# Side-chain replacements in a minibinder against an Appr-1-p processing protein

The target is an Appr-1-p processing protein from Eubacteriales.

Target sequence: MVREITGDLLSCDADVICHQVNYYGVMGGGIAAAIRRRVLTDSQYSKYQRLCAAHGDNLLGKVQYLRCKKNRVIANVFSQRDMSTDYPAFRKCMIEVRDWAKEQGYTVAVPGRIGCGIAGGNWDTVRGILYDIFANDGDLIIVNWDKEA

Starting minibinder sequence: MRNHILLSTERIGSVELRVWQKADGSVIAIATNLNDPASSAIFPVKSASASRREIIEAAIRAFERKGEFEGLSPSDVDVLRQLREAAAE

This is the structural model for those sequences.
């Protein structure tokens, strides 16, 4: 099932919050910067950085789960080849997240337009991938940000 | 970073610039605000022989592009100020 809402992703009631990350170990913009500032401890951020340092581009198509306070999980979705969204990797990652979250009984949230900022993804394509994966299987919330601020 | 060669590291005020060459010969850099690591950018660099000024100007463009897509935090504005001062030297 897929639901789309307007709101703050980090205040959303989902068990798992996904965001697209690079394998260079930098959360420097958009929702990734907000997650670094508001959610991750220095230790959890270091886990992400060490994973990137150890594996580099071998992380493409993989997911890292960081368990945070209040049973919230951050899923680092390695769906960016270099600095650009990689659709096959995004599909692979989100299938893994769906299957893992189902086993846990978790609801999954993603930011609206995930992978579509500087990384250059097309939202219609990314949204189509999300609906293909979750429409009839699992539980996904797409959290669209109201940019009227 | 495995399979990458560190070409240079420079600190400009609170901004750390690290430049890497990948196995395919292409060059990337990472600019990080050491006072606020969520203020950072990854950007391509023209070549392994890029001058200091060329690297700084590429970093400036990367933060300006961030501003166009998503706005700049106060930490990002401070990075731009420091980089622009260094480019003017």
């Amino acid at each position: 099932m897929v639901r789309e809402i307007t709101g703050d992703l980090l205040s959303c009631d989902a068990d798992v919050i996904c965001h697209q990350v690079n394998y260079y170990g930098v959360m420097g913009g958009g929702i990734a910067a907000a997650i670094r500032r508001r959610v991750l401890t220095d230790s959890q951020y270091s886990k992400y950085q060490r994973l990137c340092a150890a594996h580099g581009d071998n992380l493409l198509g993989k997911v890292q789960y960081l368990r945070c306070k209040k049973n919230r999980v951050i899923a680092n979705v390695f769906s960016q080849r270099d600095m650009s969204t990689d659709y096959p990797a995004f599909r692979k990652c989100m299938i893994e997240v769906r299957d893992w979250a189902k086993e846990q009984g978790y609801t999954v949230a993603v930011p609206g337009r995930i992978g579509c900022g500087i990384a250059g993804g097309n939202w219609d394509t990314v949204r189509g991938i999300l609906y293909d994966i979750f429409a009839n299987d699992g539980d996904l919330i797409i959290v669209n940000w109201d940019k009227e601020a | 970073m495995r399979n990458h060669i560190l070409l240079s590291t420079e600190r400009i005020g609170s901004v750390e610039l690290r430049v890497w060459q990948k196995a395919d010969g292409s060059v990337i850099a990472i600019a990080t605000n050491l006072n606020d690591p969520a203020s950072s950018a990854i950007f391509p660099v023209k070549s392994a022989s890029a001058s200091r000024r060329e690297i700084i100007e590429a970093a400036i463009r990367a933060f300006e592009r961030k501003g166009e897509f998503e706005g700049l935090s106060p930490s990002d504005v401070d990075v731009l100020r420091q980089l622009r001062e260094a480019a003017a030297e």

All structures and binding effects described here are predicted by computation rather than measured in the laboratory.

## 1. Candidate E70M

E70M is flagged as probably indistinguishable in binding from the parent sequence, which is retained. In the binder's first helix, E70 rests against target G29 and hydrogen-bonds to the backbone of G30. Methionine gives up that bond but touches both glycines and target I118, while binder K66 also reaches G29. The added nonpolar contact may offset the lost bond.

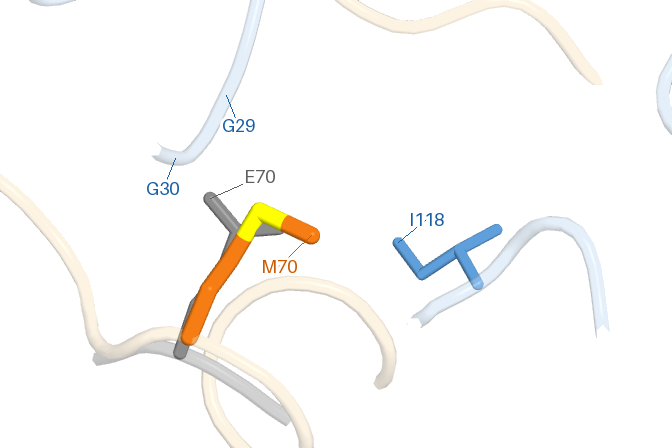
E70M beside target G29, G30 and I118, with the old side chain gray, the new one orange and target residues blue. The close-ups each come from a single predicted structure, whose polar contacts are dashed; the discussion ignores those that don't recur across predictions.

## 2. Candidate A38W

A38W makes predicted binding much weaker and is discarded. Binder A38 lies in a loop, close against the target helix bearing A33, R36 and R37. With tryptophan, the complex cannot be modelled reliably, plausibly because a space suited to a methyl group cannot accommodate an indole ring.

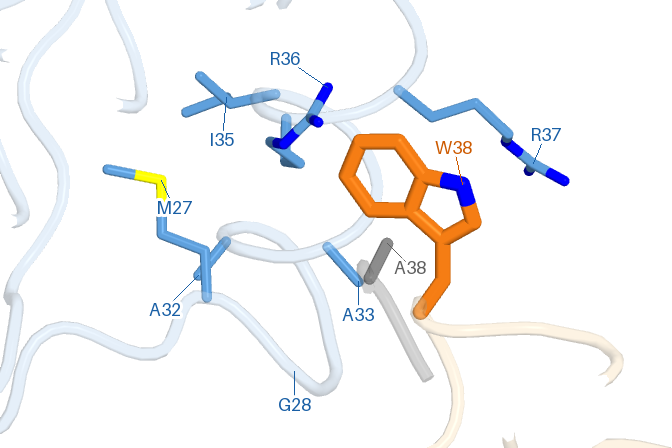
A38W with target M27, G28, A33, R36, R37 and their neighbours.

## 3. Candidate I30F

If I30F is introduced into the binder, binding is expected to weaken, so isoleucine stays. I30, on the third strand, makes a hydrophobic contact with V26 in a target loop. Phenylalanine leaves the binding geometry uncertain. It is also hydrophobic, which suggests that the difficulty is the size or shape of its ring.

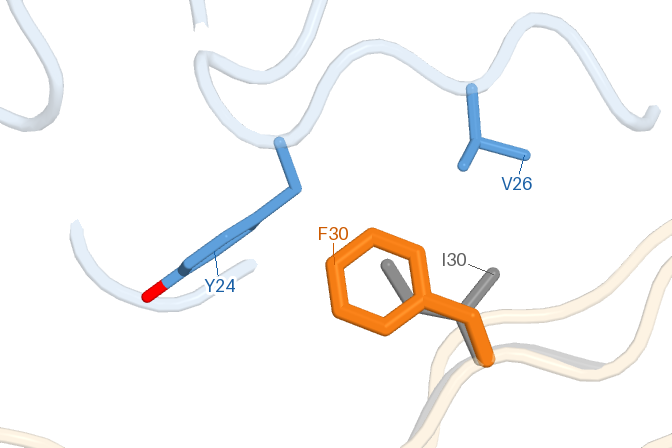
I30F with target Y24 and V26.

## 4. Candidate K22F

All told, the K22F variant is predicted to bind far more weakly and is set aside. K22, on the binder's second strand, forms a salt bridge with target D82. The variant has no dependable docked structure, but the likely cost is that a neutral ring cannot pair with the carboxylate.

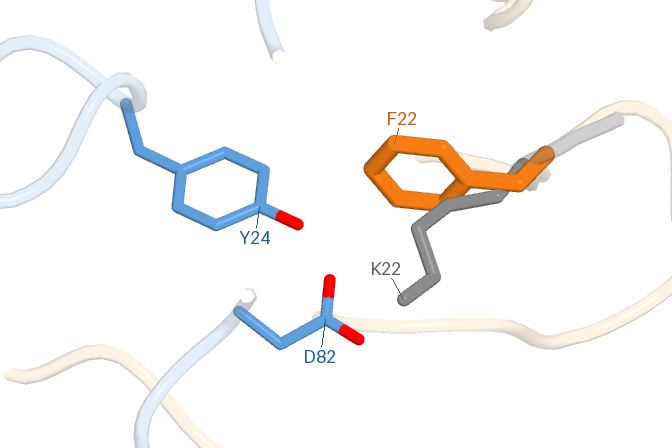
K22F, laid onto the earlier design's pose, with target Y24 and D82.

## 5. Candidate F69I

Predicted binding under F69I is greatly improved, and this candidate becomes the parent sequence. Both side chains contact target G117 and I118 from the binder's first helix, so the differences appear elsewhere. Binder R65 gains a hydrogen bond to the I118 backbone, E70 reaches I118, and I30 meets target Y24. The smaller side chain may let the binder settle closer to the target.

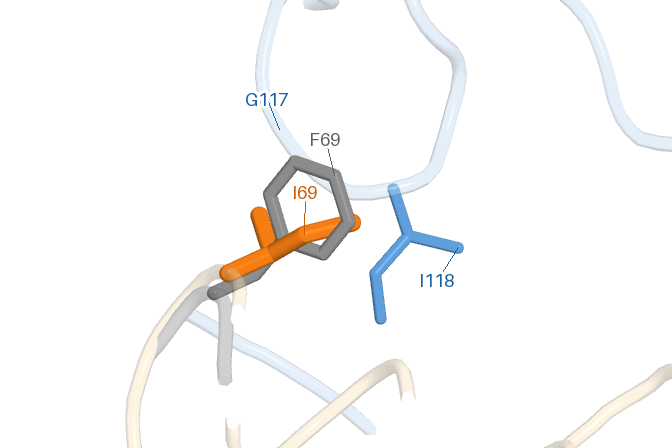
F69I with target G117 and I118.

## 6. Candidate R2P

If we introduce R2P, the prediction is tighter binding, and the replacement joins F69I in the parent sequence. In the binder's N-terminal loop, arginine touches target H55, whereas proline touches both A54 and H55. Binder M1 gains a backbone-to-backbone hydrogen bond with target A53, and binder H4 gains a hydrogen bond to target Y24. Proline restricts the backbone and may hold the terminus in a shape suited to these contacts.

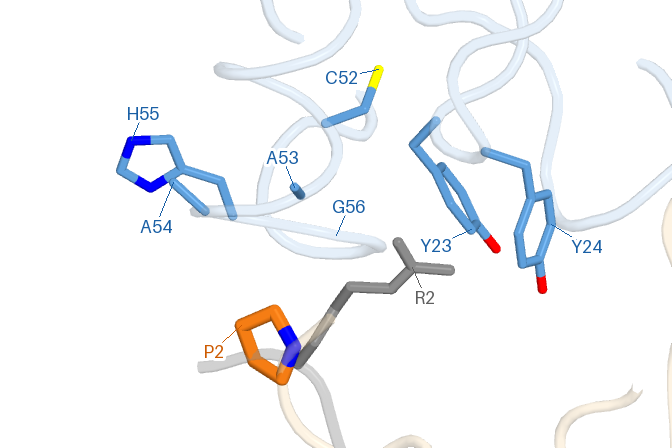
R2P with target Y23, Y24 and the stretch from C52 to G56.

## 7. Candidate D36N

D36N is flagged as probably binding far more loosely than the parent sequence and is dropped. The binder's loop residue D36 forms a salt bridge with target R37. Asparagine, similar in size but neutral, keeps no persistent contact, and binder A38 also loses R37. Although binder I28 gains contact with target D82, this apparently cannot compensate for the missing charge.

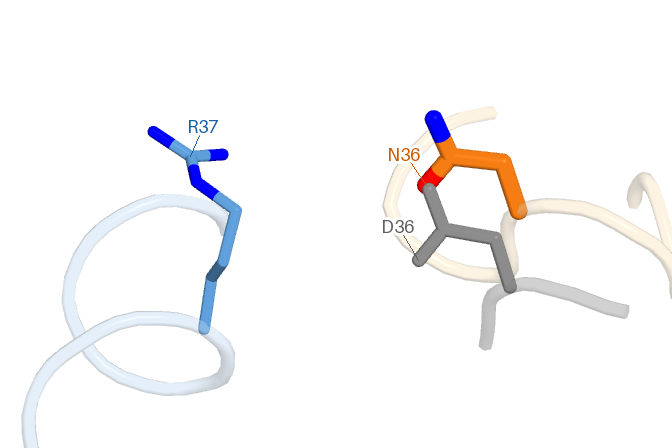
D36N with target R37.

## 8. Candidate D36K

D36K makes modelled binding much weaker, so aspartate is kept. Lysine brings a positive charge near target R37 and finds no lasting partner, and binder A38 again loses that arginine. New contacts from binder N3, W20 and I28 to target D57, Y24 and D82, respectively, do not rescue it. Since neutral asparagine also fares badly, losing the salt bridge may be explanation enough, without invoking repulsion.

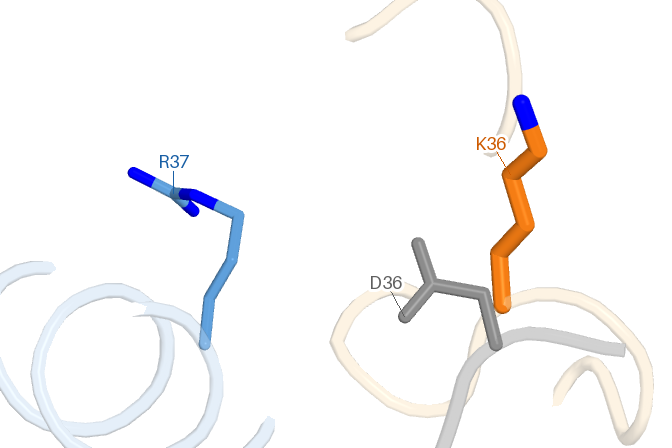
D36K with target R37.

## 9. Candidate R65M

If R65M is introduced into the binder, binding is predicted to weaken sharply, and the replacement is rejected. R65, in the first helix, hydrogen-bonds to the backbone of target I118. Methionine is long but lacks a side-chain donor, and it no longer holds the target. Binder I28 also loses target M83. The polar tip of arginine therefore seems important.

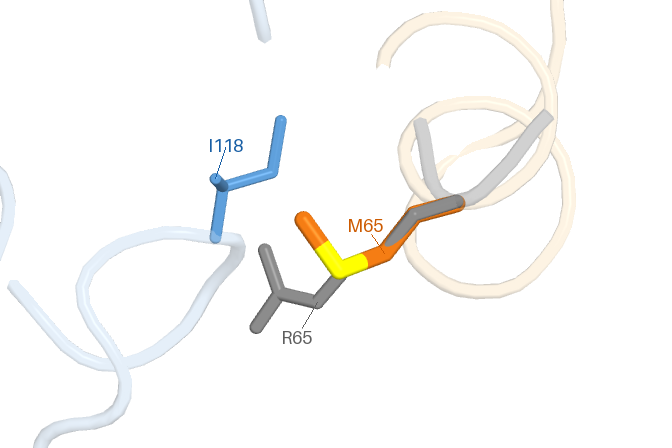
R65M with target I118.

## 10. Candidate A38S

All told, the A38S variant is expected to bind more weakly, and alanine remains. Serine keeps the contacts with target A33, R36 and R37 and adds a hydrogen bond to R37, so the contacts alone do not explain the decline. Shielding a hydroxyl from water may cost more than the bond returns. Together with A38W, this suggests a site that prefers a small, nonpolar group.

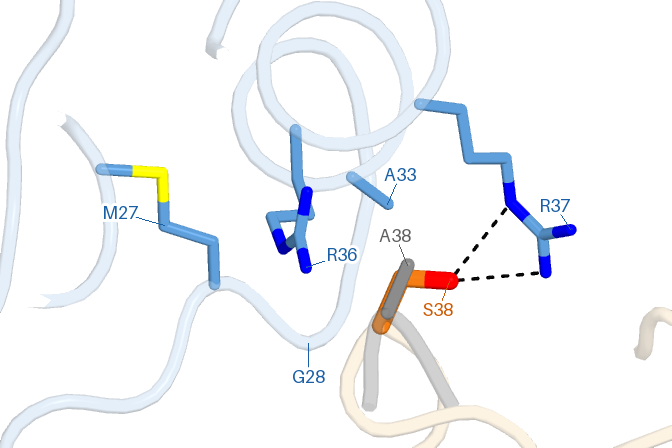
A38S with target M27, G28, A33, R36 and R37.

## 11. Candidate E70Q

Predicted binding under E70Q is impaired, leaving the parent sequence unchanged. Glutamine touches target G29 and I118 but lacks glutamate's hydrogen bond to the G30 backbone, and the bond between binder H4 and target Y24 also disappears. Methionine lacks the G30 bond too and is tolerated, albeit in the starting design. Glutamine may simply offer less nonpolar contact in exchange.

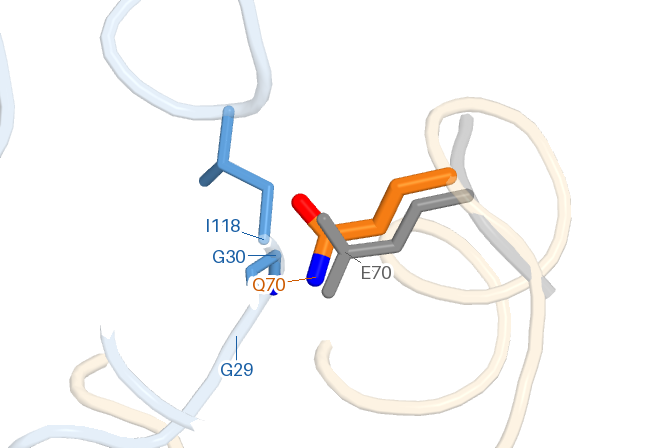
E70Q with target G29, G30 and I118.

## 12. Candidate I42L

If we introduce I42L, we expect binding to hold about steady, and the parent sequence stands. I42, on the binder's fourth strand, lies against target N22, Y24, V26 and M83. Leucine retains only Y24 and M83, suggesting that an aliphatic side chain reaching these residues is sufficient.

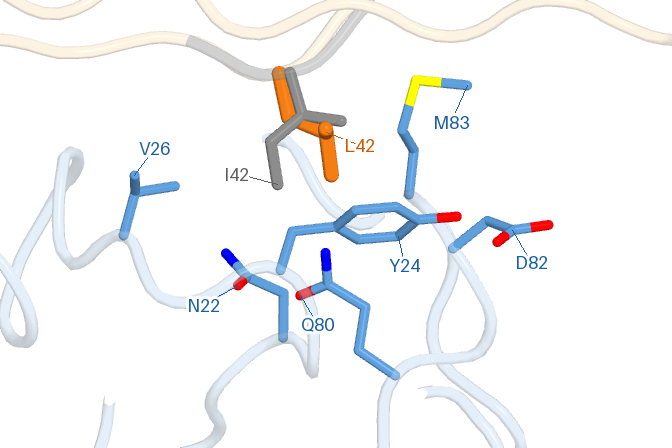
I42L with target N22, Y24, V26, Q80, D82 and M83.

## 13. Candidate M1G

M1G is flagged as a probably looser binder than the parent sequence and is not adopted. The binder's terminal methionine nestles against target Y24 and G56, and its backbone hydrogen-bonds to that of A53. Glycine only grazes C52, A53 and G56. Removing the side chain probably both sacrifices packing and frees the terminus to move.

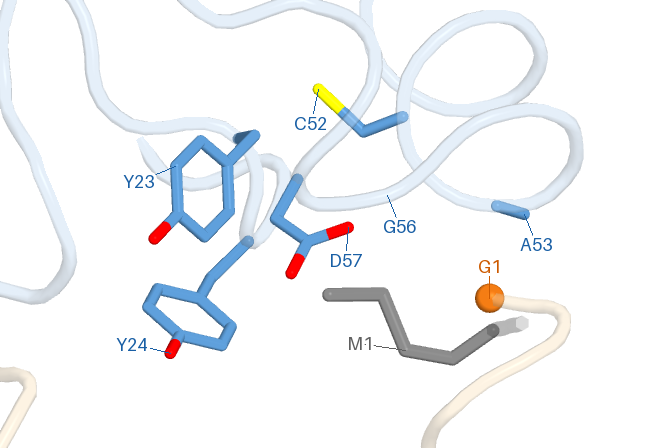
M1G with target Y23, Y24, C52, A53, G56 and D57.

## 14. Candidate S40E

S40E makes predicted binding far weaker and is discarded. S40, on the binder's fourth strand, sits against target V26. With glutamate, no trustworthy arrangement of the complex emerges. A longer, charged side chain may be difficult both to fit and to hydrate beside this hydrophobic residue.

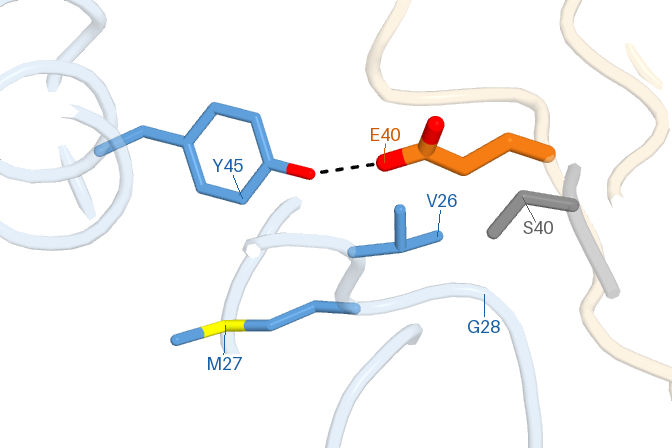
S40E with target V26, M27, G28 and Y45.

## 15. Candidate R65G

If R65G is introduced into the binder, a large loss of binding is predicted, so arginine stays. Glycine cannot supply the side-chain hydrogen bond to the backbone of target I118, and binder H4 loses its bond to target Y24. Glycine may also destabilise the helix, but the similar result with helix-friendly methionine points to the loss of arginine's polar group as the shared cause.

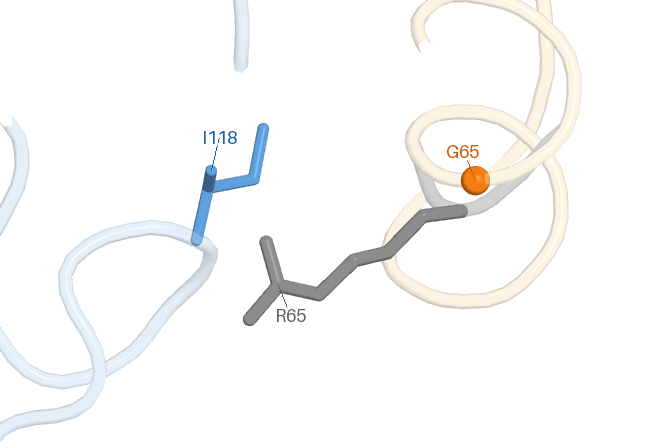
R65G with target I118.

## 16. Candidate I69V

All told, the I69V variant is predicted to bind much like the parent sequence, which keeps isoleucine. Valine preserves the contacts with target G117 and I118 despite having one carbon fewer. Read alongside F69I, this suggests that a compact, branched side chain suits this target loop better than an aromatic ring.

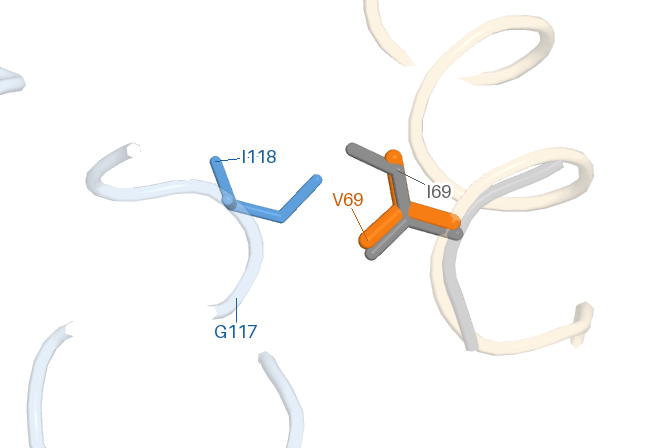
I69V with target G117 and I118.

## 17. Candidate E70N

Modelled binding under E70N is impaired, and glutamate is retained. The shorter asparagine touches target G30 but loses the backbone hydrogen bond and the contact with G29. Binder I30 and S40 also part from target Y24 and V26, respectively. Neither amide appears to reproduce glutamate's bond or methionine's compensating packing.

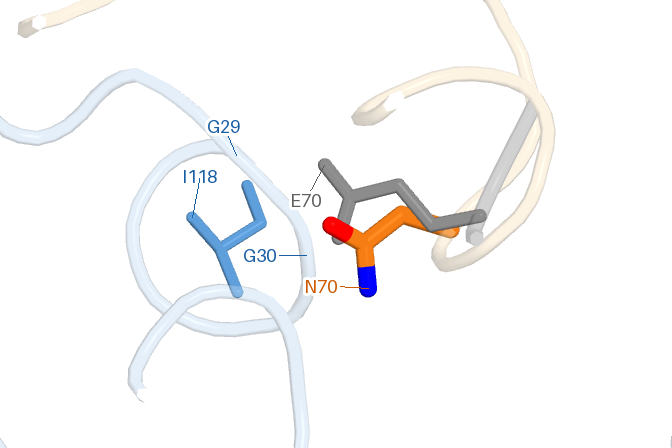
E70N with target G29, G30 and I118.

## 18. Candidate T32Q

If we introduce T32Q, the model predicts tighter binding, and the replacement is carried forward. On the binder's third strand, threonine only brushes target V26. Glutamine lies against V26 and hydrogen-bonds to target Y45, while binder W20 and I28 gain contacts with target Y24 and D82, respectively. Its extra length probably lets it cover the valine and still reach a polar partner.

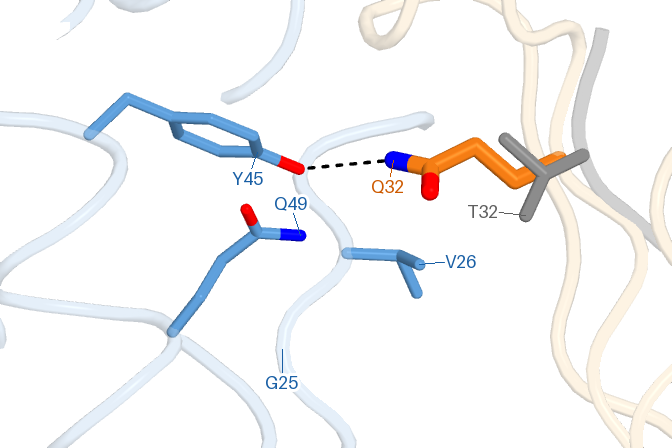
T32Q with target G25, V26, Y45 and Q49.

## The final design and what the target favors

The best design is R2P+T32Q+F69I. It is predicted to bind far more strongly than the starting minibinder, with a confidently modelled interface.

Final sequence: MPNHILLSTERIGSVELRVWQKADGSVIAIAQNLNDPASSAIFPVKSASASRREIIEAAIRAFERKGEIEGLSPSDVDVLRQLREAAAE

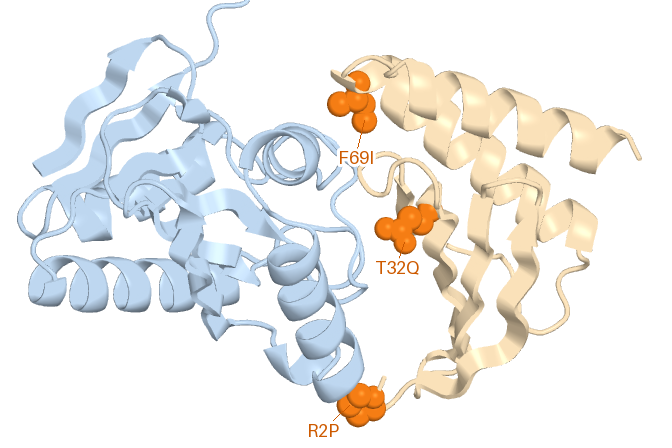
The whole final complex, with the target pale blue, the binder pale orange and side chains that differ from the start shown as orange spheres.

The predictions favor a sheet that presents aliphatic side chains, at binder positions 28, 30 and 42, to target Y24, V26 and M83. Leucine is tolerated at 42, but phenylalanine at 30 and glutamate in place of S40 are best avoided. Glutamine at 32 extends this surface to target Y45.

Around the sheet, the models favor complementary charges, with binder K22 facing target D82 and binder D36 facing target R37. Position 38 does best with alanine rather than a bulky or polar residue. At the N-terminus, methionine followed by proline suits the surface around target Y24 and A53 to G56.

In the binder's first helix, the predictions favor isoleucine or valine over phenylalanine at 69, against target G117 and I118. Position 70 prefers glutamate, which bonds to the target G30 backbone, to either amide, although methionine is tolerated in the starting design. Arginine at 65 appears worth keeping because both replacements are predicted to be costly, even though its bond to I118 is not among the final model's contacts.